Biochemist: The site on our target, a DUF2170 family protein, mixes acidic side chains with leucines and alanines on a mostly helical surface. How can a nanobody cover the nonpolar parts without stranding those charges?

The target sequence is MDAVLQQRISEAGQRLAGQLGAFDVARIPGEVVVFKVEITGREELPIFITQADSQILCICYLWTESDIAPSRRTALLEAMLDLNIAIPLSSFGRIGDKYLIYGALACEAGADDLAQDLLALSDNAVDALEAMAEYLH

The starting nanobody is QVQLVESGGGLVQPGRSLRLSCAASGYIGDFFRMAWYRQAPGKQRELVASILVNGVTNYADSVKGRFTISRDNGKNTVYLQMNSLKPEDTAVYYCNVQRSAYWGQGTQVTVSS

Structural biologist: We can compare each step with the baseline, the best design so far. Structures and effects alike are computed, not measured, with each effect reflecting how a predicted interface is rated. Numbering runs sequentially along each chain, with no antibody scheme.

Biochemist: The first step changes the nanobody's F to W at position 32, V to P at 53 and A to Y at 101. What happens?

Structural biologist: Together they are predicted to destabilize the complex greatly, so the baseline stays. W32 hydrogen-bonds to target D127, P53 meets target L83, and Y101 reaches target L119 and A120. However, position 32 loses target N124, A128 and A131. No single mutation can be blamed.

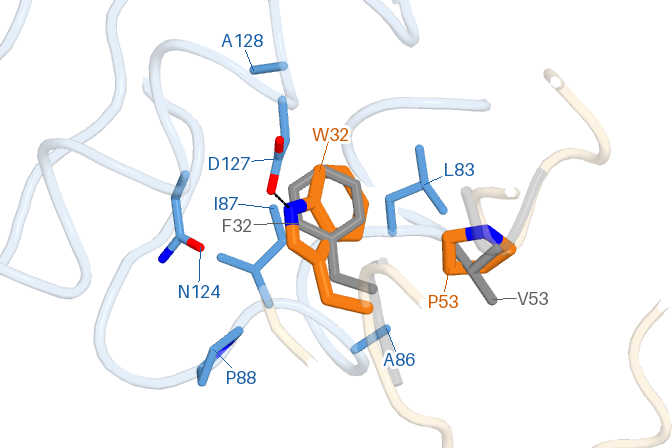
F to W at position 32 and V to P at 53 near target L83 and D127, with old side chains gray, new ones orange and target residues blue. The close-ups each come from a single predicted structure, whose polar contacts are dashed; the text follows the consensus of the predictions, so the two can differ.

Biochemist: What about N to F at position 54, in CDR2?

Structural biologist: The modelled interaction gets much weaker. N54 hydrogen-bonds to the backbone of target A131, which a phenyl ring cannot do. That may matter, but the variant cannot be placed reliably.

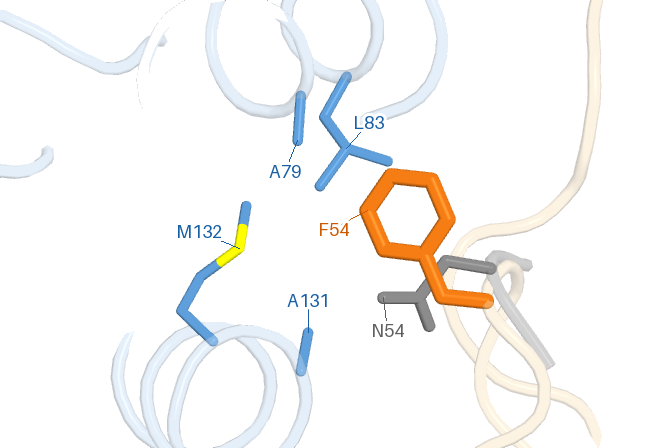
N to F at position 54, with target L83 and A131.

Biochemist: And Y to N at position 27, in CDR1?

Structural biologist: This is predicted to stabilize the complex and becomes the baseline. The tyrosine only grazes target A86, and the asparagine has no lasting contact. Elsewhere, binder R99 gains a salt bridge to target E130 while binder S100 leaves target L119, so the benefit may be indirect.

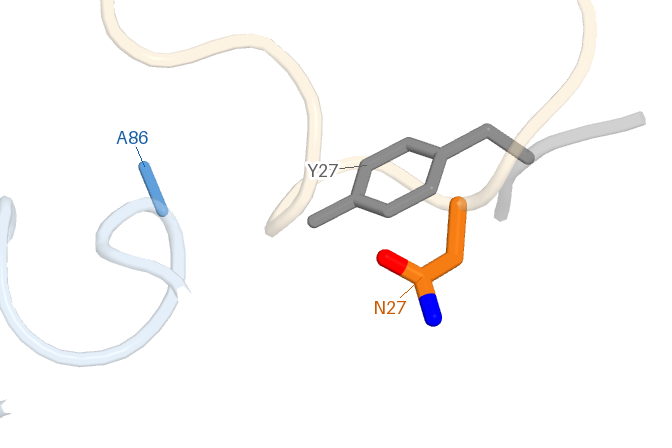
Y to N at position 27, with target A86.

Biochemist: How about L to F at position 52, V to N at 56 and S to N at 100?

Structural biologist: A large destabilization is predicted. F52 keeps the leucine's partners, and N56 adds hydrogen bonds to target A131 and E134. N100 still bonds to target D123 but loses the serine's backbone hydrogen bond there, one possible cost.

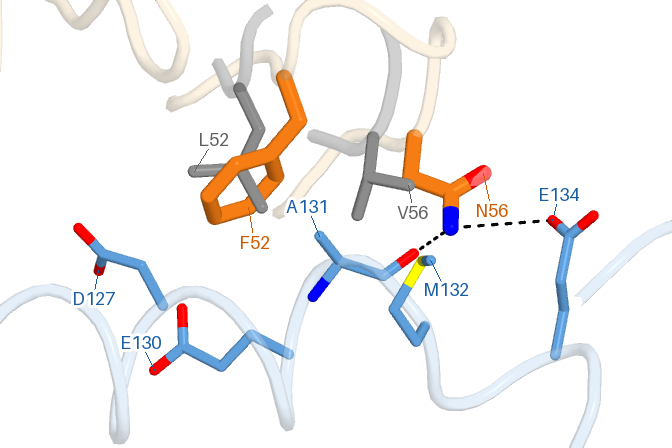
L to F at position 52 and V to N at 56, with target D127, A131 and E134.

Biochemist: Next come G to L at position 29, F to V at 32 and N to K at 58.

Structural biologist: They make the modelled interaction far weaker. K58 forms a salt bridge with target E130, but V32 no longer reaches target A128 and A131. The added charge pair may not repay the lost nonpolar cover.

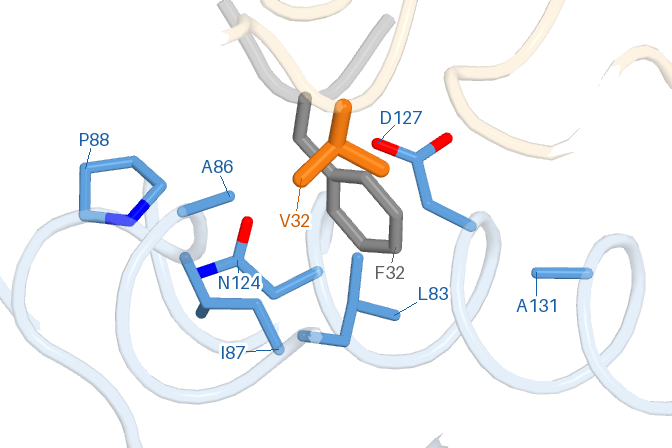
F to V at position 32, with target I87, D127 and A131.

Biochemist: What does S to I at position 100, in CDR3, do alone?

Structural biologist: It is predicted to destabilize the complex severely. Isoleucine rests against target L119 but gives up the hydrogen bonds to target D123, suggesting that this carboxylate needs its polar partner.

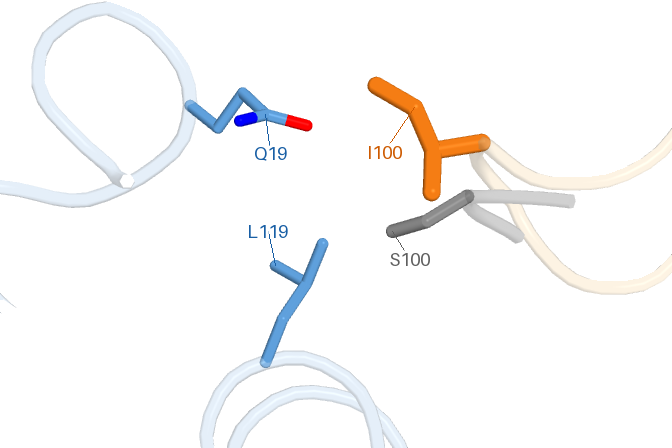
S to I at position 100, with target Q19 and L119 and the old binder overlaid on the new pose.

Biochemist: And I to E at position 28, R to K at 99 and S to L at 100?

Structural biologist: The predicted interaction is much weaker, with no trustworthy arrangement to inspect. In the baseline, R99 pairs with target D127 and E130, and S100 bonds to target D123. Disturbing that network is a plausible cause.

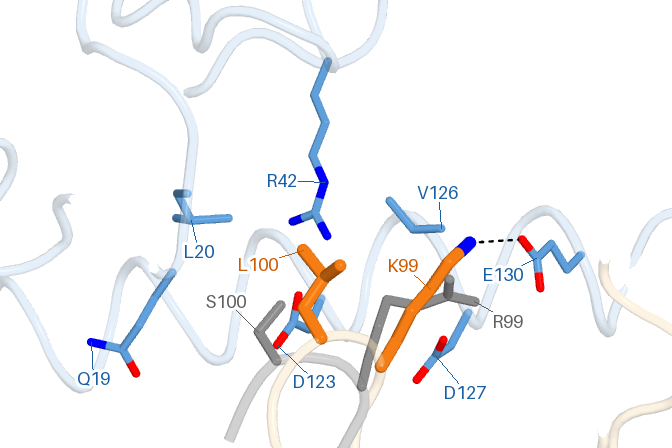
R to K at position 99 and S to L at 100, with target D123, D127 and E130.

Biochemist: What follows from G to S at position 29, R to K at 33 and R to E at 99?

Structural biologist: The complex is expected to be far less stable, and its geometry is uncertain. E99 would put a negative charge beside target D127 and E130, so repulsion is a reasonable guess.

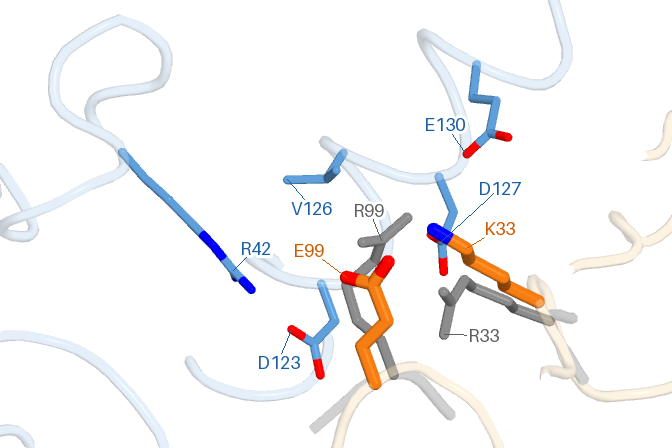
R to E at position 99 and R to K at 33, overlaid on the earlier pose near target D127 and E130.

Biochemist: Then F to W at position 32, L to F at 52 and V to I at 56?

Structural biologist: The modelled interaction gets stronger, and all three join the baseline. W32 adds contacts with target L83, A86, P88 and F92 and hydrogen-bonds to target N124. A broad indole with an NH donor seems suited to this mixed surface. F52 lies against target D127 and A131, I56 reaches target Y135, and binder R33 and S50 engage target E130. The credit belongs to the set, since W32 and F52 each also appear in a losing combination.

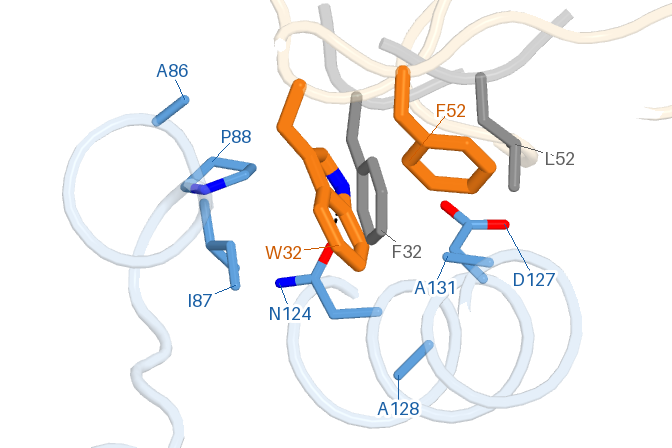
F to W at position 32 and L to F at 52, with target I87, N124 and D127.

Biochemist: What about V to P at position 53, Q to G at 98 and A to Y at 101?

Structural biologist: These are predicted to stabilize the complex and are carried forward. P53 settles against target L83, and Y101 reaches target L119, which the alanine misses. G98 hardly meets the target but may let CDR3 adjust. Binder S100 gains a hydrogen bond to target R42, as does binder W32 to target D127. All the first step's mutations are now present, so their effect apparently depends on context.

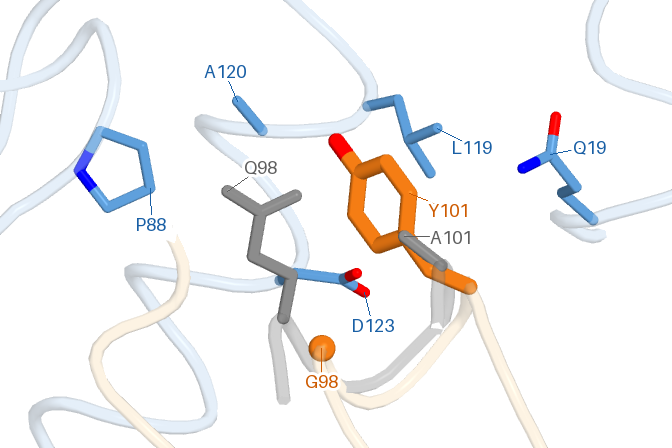
A to Y at position 101 and Q to G at 98, with target P88, L119 and D123.

Biochemist: Now take F to A at position 52, G to A at 98 and S to R at 100.

Structural biologist: The computed interaction weakens sharply. R100 forms a salt bridge with target D123, but A52 surrenders nearly all the ring's contact. The nanobody shifts, and its W32 loses the hydrogen bonds to target N124 and D127.

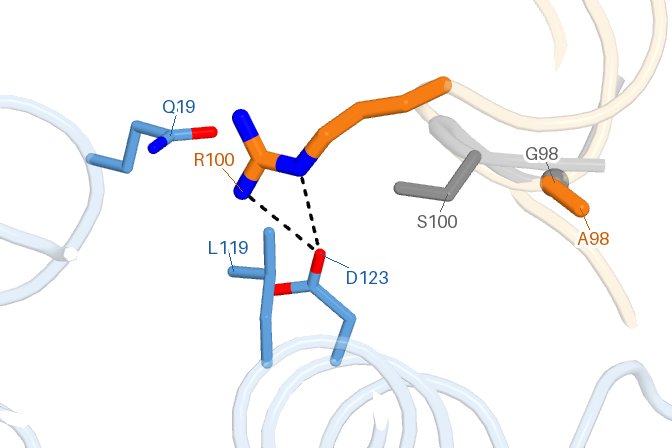
S to R at position 100 and G to A at 98, with target L119 and D123 and the old binder overlaid on the new pose.

Biochemist: And W to R at position 32, P to L at 53 and R to K at 99?

Structural biologist: They are predicted to destabilize the complex heavily. The new contacts cannot be assigned with confidence, but removing both the indole beside target I87 and the arginine serving target D127 and E130 probably hurts.

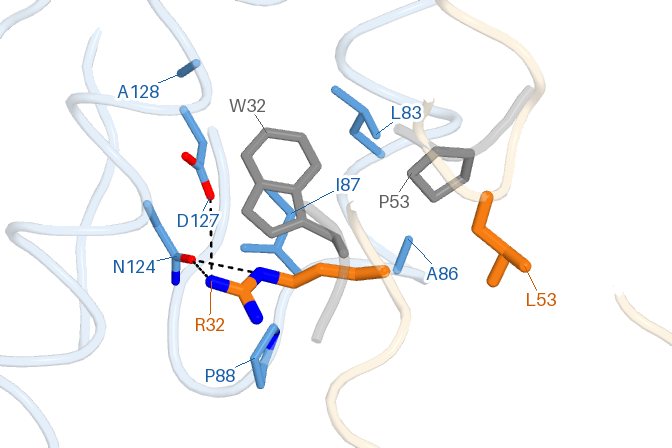
W to R at position 32 and P to L at 53, with target L83, I87 and D127.

Biochemist: How does N to Q at position 58, in CDR2, fare?

Structural biologist: The modelled interaction becomes much weaker. The longer amide keeps its contact with target E130 and adds target A131, so the contacts do not explain this result.

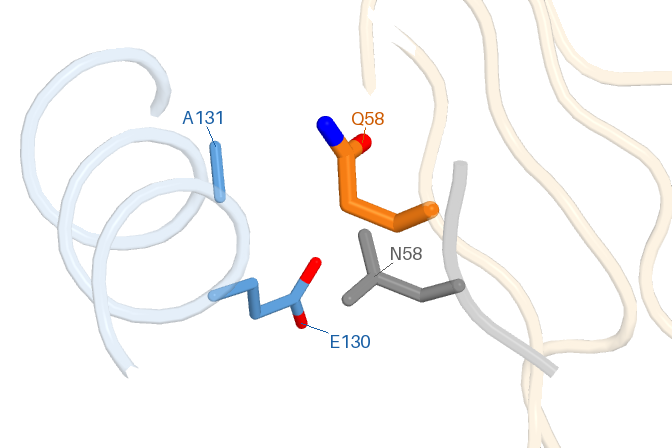
N to Q at position 58, with target E130 and A131.

Biochemist: What about W to T at position 32?

Structural biologist: That is predicted to destabilize the complex. Threonine makes no persistent contact, and binder R33 loses its salt bridge to target D127. Binder F31 moves against target L83 and A131, perhaps partly replacing the indole.

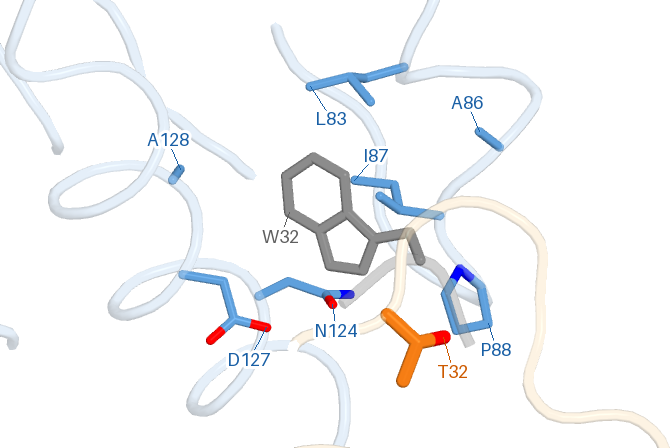
W to T at position 32, with target L83, I87 and D127.

Biochemist: And R to Y at position 99?

Structural biologist: A much weaker interaction is predicted. Tyrosine contacts target P88, L119, A120 and D123 but cannot form salt bridges with target D127 and E130. Those seem to outweigh the arginine's unfavorable closeness to target R42.

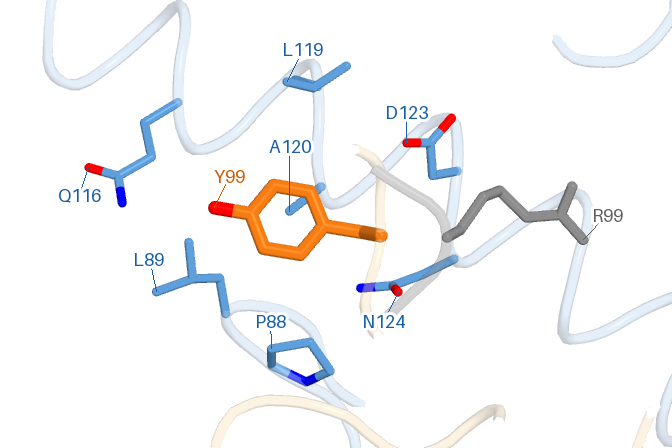
R to Y at position 99, with target P88, L119 and D123 and the old binder overlaid on the new pose.

Biochemist: What happens with W to F at position 32, S to N at 100 and Y to A at 101?

Structural biologist: The modelled complex is greatly destabilized. F32 covers less and lacks the indole's hydrogen bonds, N100 only brushes target R42 and D123, and A101 loses target L119. Any of these could contribute.

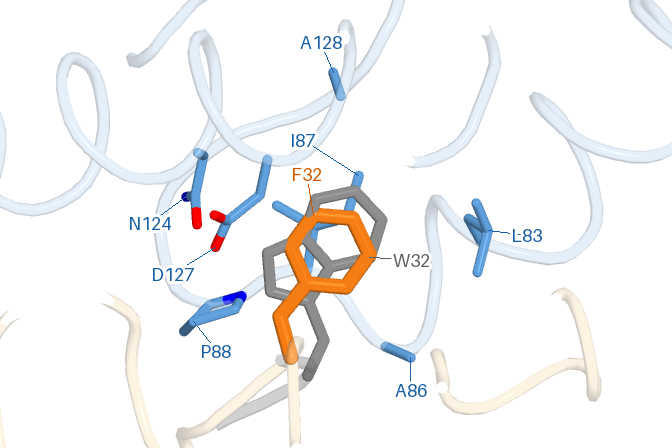
W to F at position 32, with target I87, N124 and D127.

Biochemist: And Y to N at position 101?

Structural biologist: The modelled interaction gets weaker. Asparagine leaves target L119 and merely skims target D123, while binder S100 loses its bond to target R42. The ring probably both covers the leucine and steadies the loop.

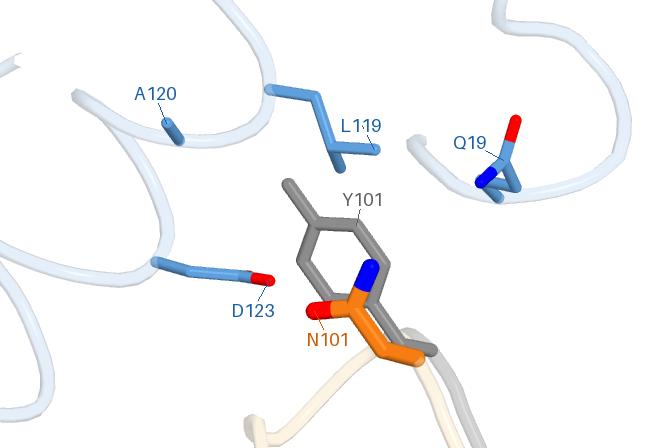
Y to N at position 101, with target L119 and D123.

Biochemist: Which design comes out best?

Structural biologist: The baseline from step ten, whose predicted interaction is far stronger than the starting nanobody's. It carries N27, W32, F52, P53, I56, G98 and Y101.

Its sequence is QVQLVESGGGLVQPGRSLRLSCAASGNIGDFWRMAWYRQAPGKQRELVASIFPNGITNYADSVKGRFTISRDNGKNTVYLQMNSLKPEDTAVYYCNVGRSYYWGQGTQVTVSS

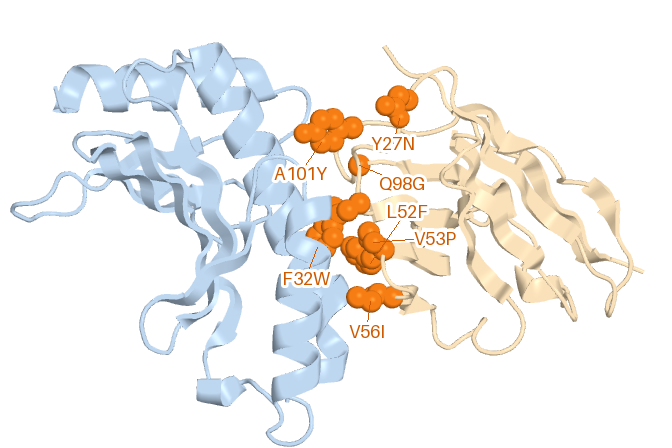
The whole final complex, with the target pale blue, the binder pale orange and side chains that differ from the start as orange spheres.

Biochemist: So what does this target want from a binder?

Structural biologist: The predictions favor nonpolar cover combined with partners for the acids. In this background, that means tryptophan at 32, spanning target L83, I87 and P88 while bonding to target N124 and D127. Arginines at 33 and 99 pair with target D127 and E130, serine at 100 bonds to target D123, and tyrosine at 101 covers target L119. Nonpolar residues at 52, 53 and 56 cover target A131 and L83, though their support comes only from combined mutations.

The predictions also favor keeping the binder's N54 and N58. They argue against shrinking 32 or 101, removing the positive charge at 99, or trading the hydrogen bonds at 100 for nonpolar bulk.